Researcher: The target is a minor tail protein from an unclassified Fromanvirus, possibly just one domain: MNPNDHYTFAIYYEAQQEIDGPWLPYISVCADLEEAQMVYAIAGPAFSQDPTIRNFVLVYSPKLNWQPYTG

The starting nanobody, numbered sequentially, is: QVQLVESGGGLVQAGGSLRLSCAASGRISSRYVNGWFRQAPGKEREFVAVVSSSGRTTDYAHSVKGRFTISRDNAKNTVYLQMNSLKPEDTAVYYCAVVIIDDYGILKLYWGQGTQVTVSS

The predicted pose of the binder on its target:
Amino acid sequence: MNPNDHYTFAIYYEAQQEIDGPWLPYISVCADLEEAQMVYAIAGPAFSQDPTIRNFVLVYSPKLNWQPYTG
Amino acid sequence: QVQLVESGGGLVQAGGSLRLSCAASGRISSRYVNGWFRQAPGKEREFVAVVSSSGRTTDYAHSVKGRFTISRDNAKNTVYLQMNSLKPEDTAVYYCAVVIIDDYGILKLYWGQGTQVTVSS
């Protein structure tokens, strides 16, 4: 089973614009699992030590299945 | 838009050394991490090394640890990969990358075009 056929992969993180400012959540959708893994390998450890970034994790969700509206 | 240009690849005998450079141009925010990946024929692209914007945080693939050193020159917006004790198994196209979180908090990934490294036995 290819996980890219059933799931969307993304990076979730929270960030401040400045120290002690509000924490805002972000989700960065990746093209596929391979891209998400590469982003995490590049940035996960280093951004985990940045005081303005937290909860930097690779996440997934089932793919959406948009249907035409025929109402 | 960020553009990355690798240079320094080539042909070298086993046991030799090469130094790769990755020059960045365009707007780069204060939050970024640079890395190197490589891809050998018939294989998936694999992680090689990363360096934080300060230069203080680095990490390496197990297969290159002790032989390769990543570094950066922030005045030149350039990242280096010093490759020593090269083996034929290091033969690959080497790609530099940068992950940026911009001033709006948006994460972006950029790749260079790649530079060929060939290690003859």

Modeller: All structures and binding outcomes here are computed, not measured.

Researcher: The first round is I101V in the binder's CDR3, where isoleucine packs against target Y13, F47 and I53. What happens?

Modeller: It is predicted to improve binding and becomes the running best. Valine keeps only target F47, while binder V50 gains target P45. The shorter side chain may let the binder settle differently.

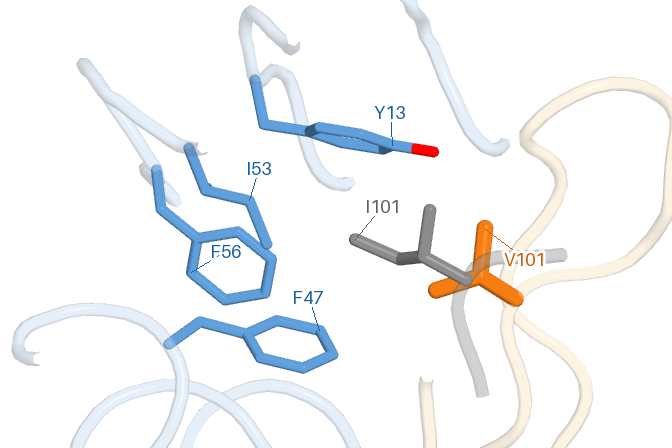
I101V with target Y13, F47, I53 and F56; close-ups show old side chains gray, new ones orange and target residues blue. Here and below, any dashes link polar atoms that lie close in one sampled model; the text goes by what most predictions agree on, which may be fewer bonds.

Researcher: Next come A97L and G105N in CDR3. The alanine grazes target I42, and the glycine's backbone hydrogen-bonds to target Y13.

Modeller: The pair is predicted to impair binding greatly and is dropped. No reliable pose emerges, so crowding by either larger side chain is only a guess.

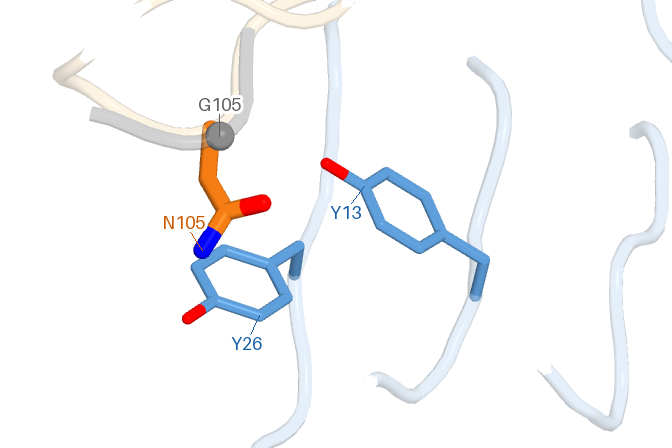
G105N overlaid on the earlier pose, with target Y13 and Y26.

Researcher: What about V99T with Y104F? In CDR3, the valine rests on target V39 and I42, and the tyrosine brushes target Y26.

Modeller: We expect a far weaker binder and keep neither. The pose is uncertain. Threonine's hydroxyl may suit that greasy helix poorly, though tyrosine's lost hydroxyl could matter too.

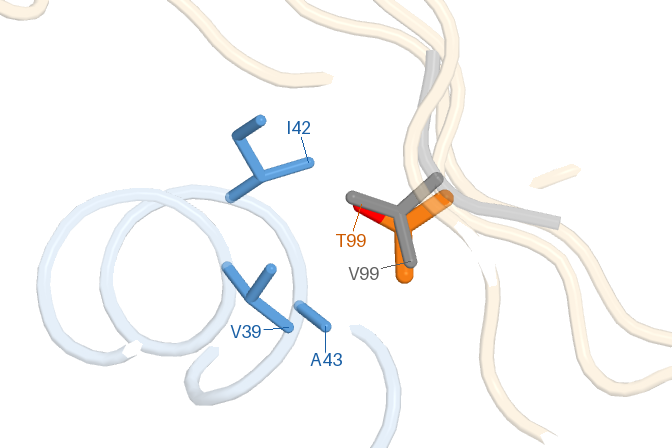
V99T with target V39, I42 and A43.

Researcher: And G105F alone, at the glycine bonded to target Y13?

Modeller: That is predicted to diminish binding sharply, so glycine stays. The bond survives and the ring reaches target A15, Q16, Q17 and Y26. However, binder R31 loses its bond to target Q16, the contacts with target P45 vanish, and binder E44 nears the like-charged target E34. Accommodating the ring seems to shift the binder.

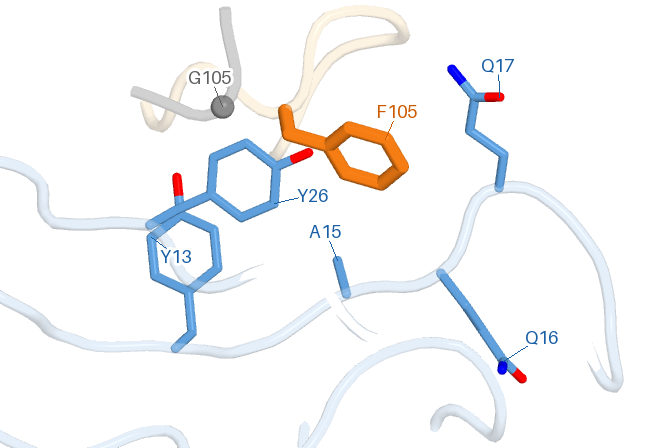
G105F with target Y13, A15, Q16, Q17 and Y26.

Researcher: Now S52T, G105L and I106T. The CDR2 serine skims target A46, the glycine bonds to target Y13, and the CDR3 isoleucine grazes target Y13, I27 and S28.

Modeller: Together they are predicted to impair binding severely and are discarded. No dependable pose remains. Losing glycine is a plausible cause, but the replacements cannot be separated.

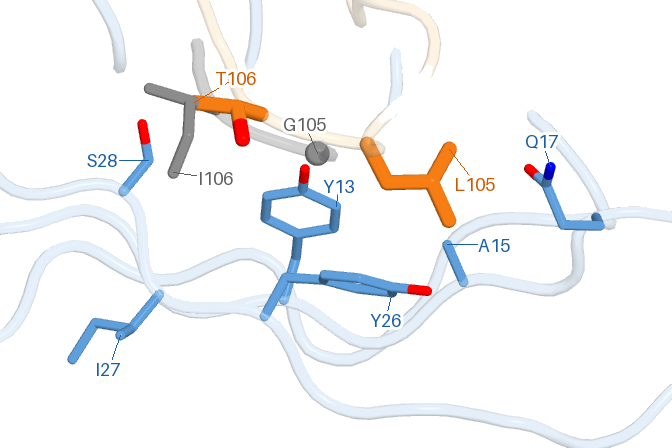
G105L and I106T with target Y13, Y26, I27 and S28.

Researcher: How do Y32H, V50I and K108L fare? The CDR2 valine contacts target I42 and P45; the CDR1 tyrosine and CDR3 lysine have no steady partners.

Modeller: This is expected to be a stronger binder and becomes the running best. Isoleucine keeps target I42 but not P45, histidine just brushes target F47, and leucine finds no lasting contact. These contacts don't explain the gain or single out one replacement.

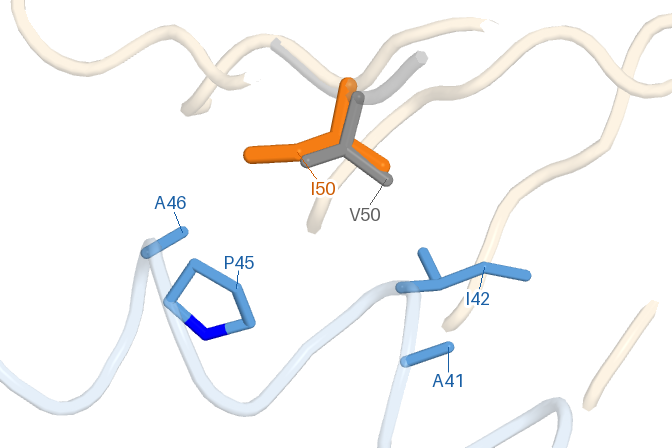
V50I with target A41, I42, P45 and A46.

Researcher: Suppose we combine V33I with G105F. The CDR1 valine sits against target I42, A43, A46 and F47, and the glycine bonds to target Y13.

Modeller: A much weaker binder is expected, so both are rejected. Isoleucine keeps valine's partners. Phenylalanine retains the bond and adds target A15, Q17 and Y26, while binder R31 leaves target I53. Given its earlier showing alone, G105F is the likelier cause.

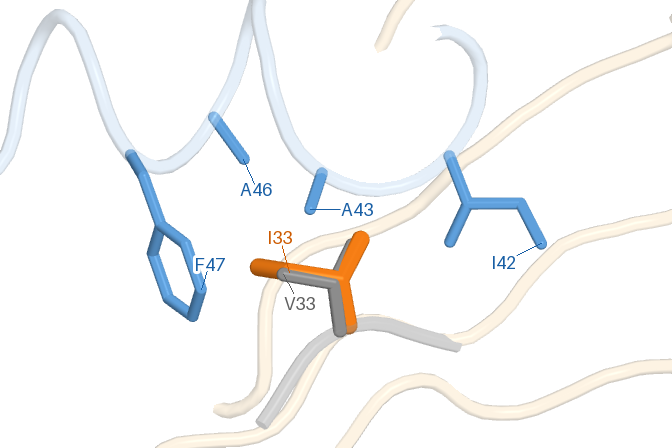
V33I with target I42, A43, A46 and F47.

Researcher: Then V99L and Y104M? The valine now covers target V39, I42 and A43, and the tyrosine skims target Y26.

Modeller: They are predicted to diminish binding greatly and are set aside. Leucine keeps those partners and methionine's backbone bonds to target Y26, but binder V33 loses target A43 and binder T57 loses target A46. The longer leucine may push its neighbours off the helix.

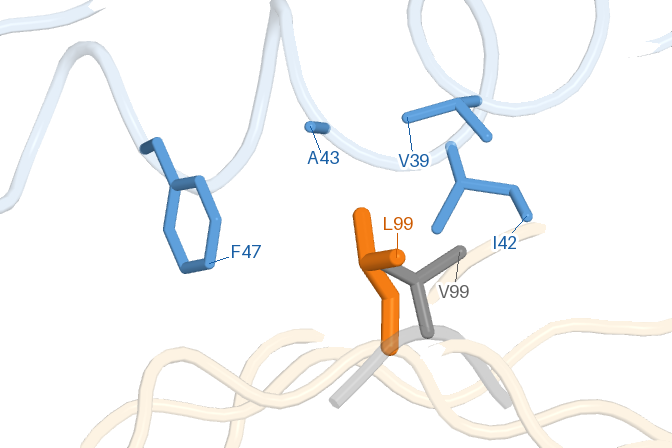
V99L with target V39, I42, A43 and F47.

Researcher: This round is T57V, where the CDR2 threonine leans on target A46.

Modeller: It is predicted to leave binding about the same, and the running best stands. The similarly shaped valine touches target A46 and Q49, suggesting that the hydroxyl is dispensable.

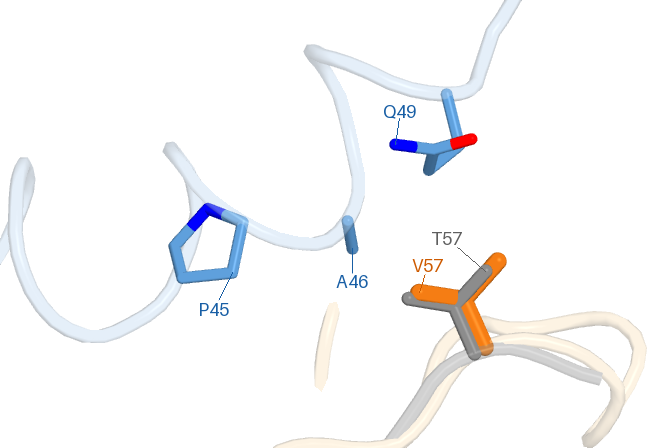
T57V with target P45, A46 and Q49.

Researcher: Consider T57F, G105T and L107R. Threonine touches target A46 and glycine bonds to target Y13. The CDR3 leucine nestles among target I11, Y13, S28, V39 and F56, its backbone bonded to S28.

Modeller: The set is predicted to impair binding heavily and is not kept. Phenylalanine spans target P45, A46 and Q49, but binder positions 105 and 107 lose all steady contact. A charge probably suits that hydrophobic patch badly, though glycine's loss may contribute.

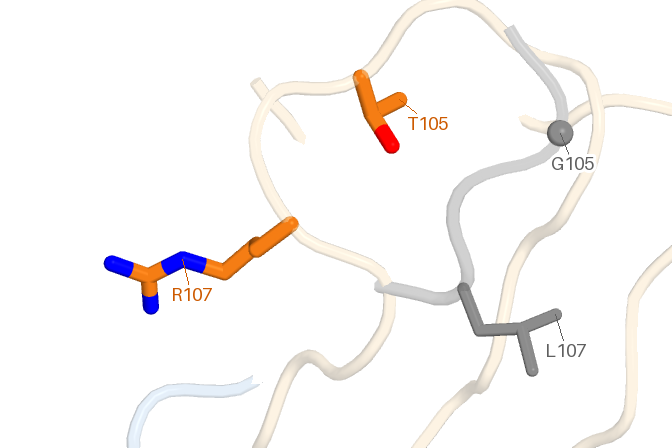
L107R and G105T, with the old binder overlaid on the new pose and no target residue near enough to draw.

Researcher: What of S52V with V99F? Serine grazes target A46, and valine lies on target V39, I42 and A43.

Modeller: This variant is expected to be a far weaker binder and is dropped. The new valine packs against target A46, and phenylalanine adds target M38 and F47. Yet binder V33 and I50 both lose target I42, so the ring may displace existing packing.

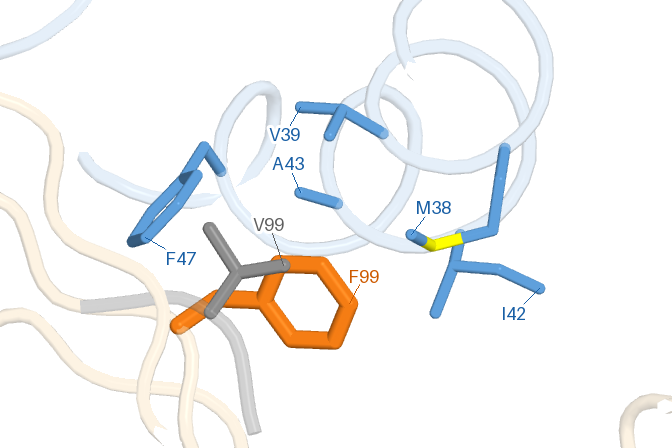
V99F with target M38, V39, I42, A43 and F47.

Researcher: And Y104W with L109S in CDR3? Tyrosine brushes target Y26, while leucine contacts target V39.

Modeller: They are predicted to diminish binding, so neither carries forward. Tryptophan's backbone bonds to target Y26, but serine only skims target E35 and V39, and binder L107 lets go of target S28. Less hydrophobic cover on the helix could be partly responsible.

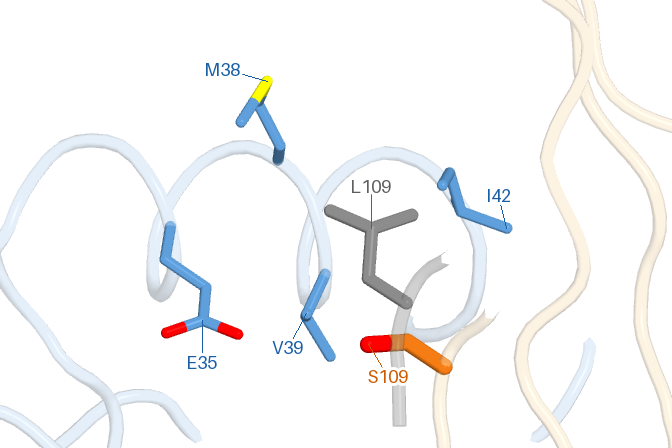
L109S with target E35, M38, V39 and I42.

Researcher: Take R31G, T57G and V99R. The CDR1 arginine hydrogen-bonds to target T52 and the Q16 backbone, and lies against I53. Threonine touches target A46, and valine touches target V39, I42 and A43.

Modeller: We expect a much weaker binder and discard it. No trustworthy pose forms. Removing arginine's bonds and putting a charge against the hydrophobic helix could each be costly.

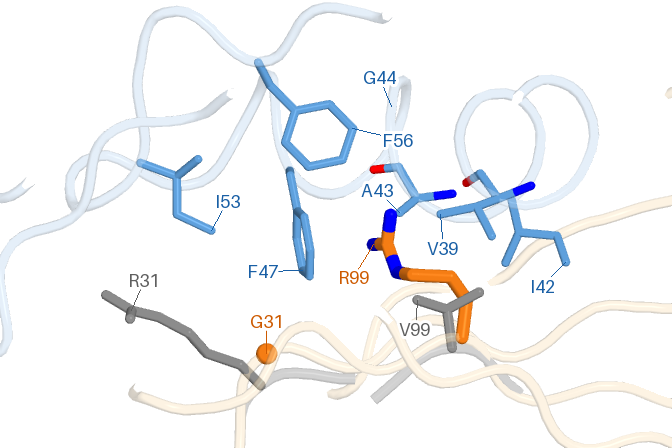
V99R and R31G overlaid on the earlier pose, with target V39, I42, A43, F47 and I53.

Researcher: How about A97V alone, where alanine barely reaches target I42?

Modeller: It is predicted to impair binding, so alanine stays. Valine packs against target I42, but binder L107 loses target S28 and binder E44 approaches target E34. The extra bulk may tilt the binder.

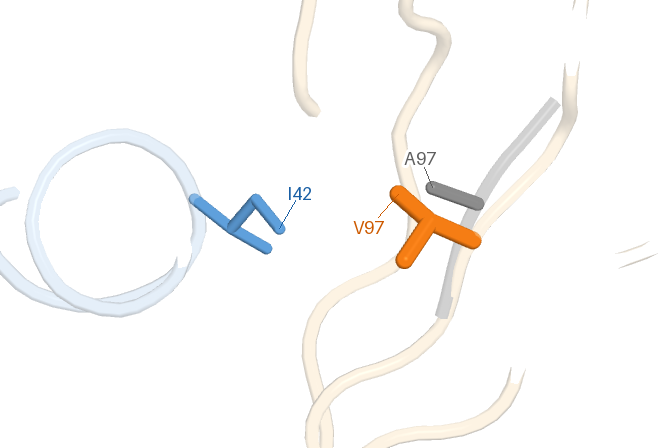
A97V with target I42.

Researcher: Now S54D and I106Q. The CDR2 serine has no steady partner, and isoleucine grazes target Y13, I27 and S28.

Modeller: The pair is predicted to boost binding and gives the new running best. Glutamine hydrogen-bonds to the target's I27 backbone and packs against S28, while aspartate makes no lasting contact. An amide plausibly suits this strand's exposed backbone, although neither replacement appears alone.

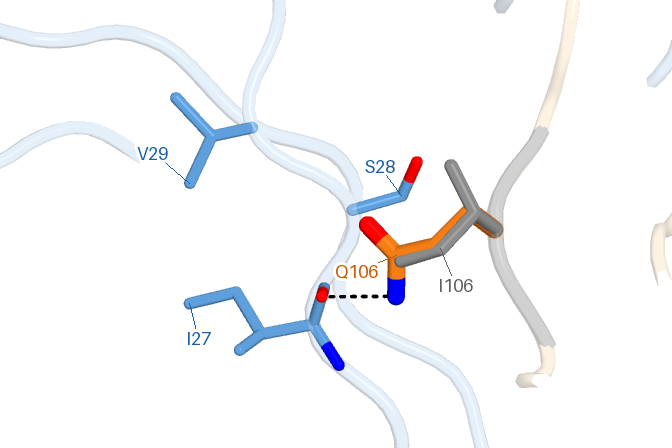
I106Q with target I27, S28 and V29.

Researcher: What about T57L with L107M? Threonine touches target A46; leucine contacts target I11, Y13, S28, V39 and F56, with a backbone bond to S28.

Modeller: These are predicted to diminish binding sharply and are not kept. The new leucine adds target P45 and Q49. Methionine keeps the packing partners, but its backbone bonds to target Y13 instead, and binder Q106 loses target I27 and S28. Either replacement might shift CDR3 along the strand.

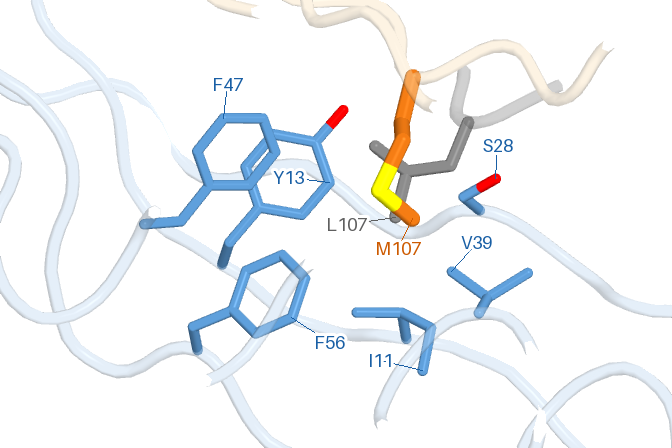
L107M with target I11, Y13, S28, V39, F47 and F56.

Researcher: Which design is best overall?

Modeller: The one carrying Y32H, V50I, S54D, I101V, I106Q and K108L. It has a confidently modelled interface and is expected to be a far stronger binder than the starting design: QVQLVESGGGLVQAGGSLRLSCAASGRISSRHVNGWFRQAPGKEREFVAIVSSDGRTTDYAHSVKGRFTISRDNAKNTVYLQMNSLKPEDTAVYYCAVVIVDDYGQLLLYWGQGTQVTVSS

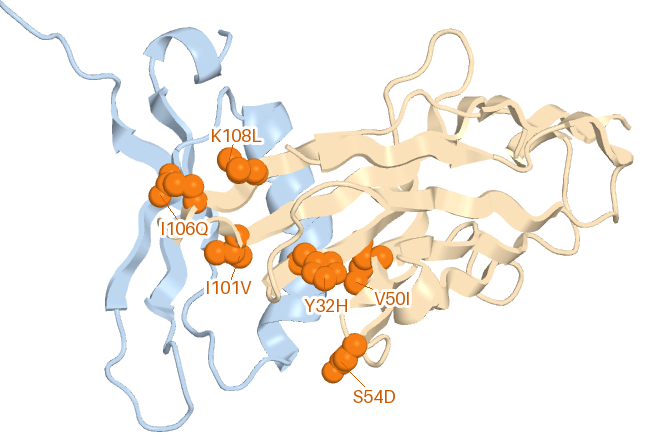
The final complex, with the target pale blue, the binder pale orange and the changed side chains as orange spheres.

Researcher: So what does this target want from a binder?

Modeller: The predictions favor closely fitted hydrophobic side chains along the target's helical surface from M38 to F47: valines at binder 33, 99 and 101, plus I50, L109 and framework F37 and W111. Binder 57 accepts threonine or valine.

Along the target's strands, they favor binder G105 bonding to Y13, Q106 bonding to I27, and L107 covering the patch around I11, Y13 and F56. Binder R31 supplies hydrogen bonds to the target's loops at Q16 and T52.

They disfavor extra bulk at binder 97 and 105, and probably any departure from V99 or L107, though those two change only alongside other replacements. Added contacts are a poor guide when they come at the expense of existing ones.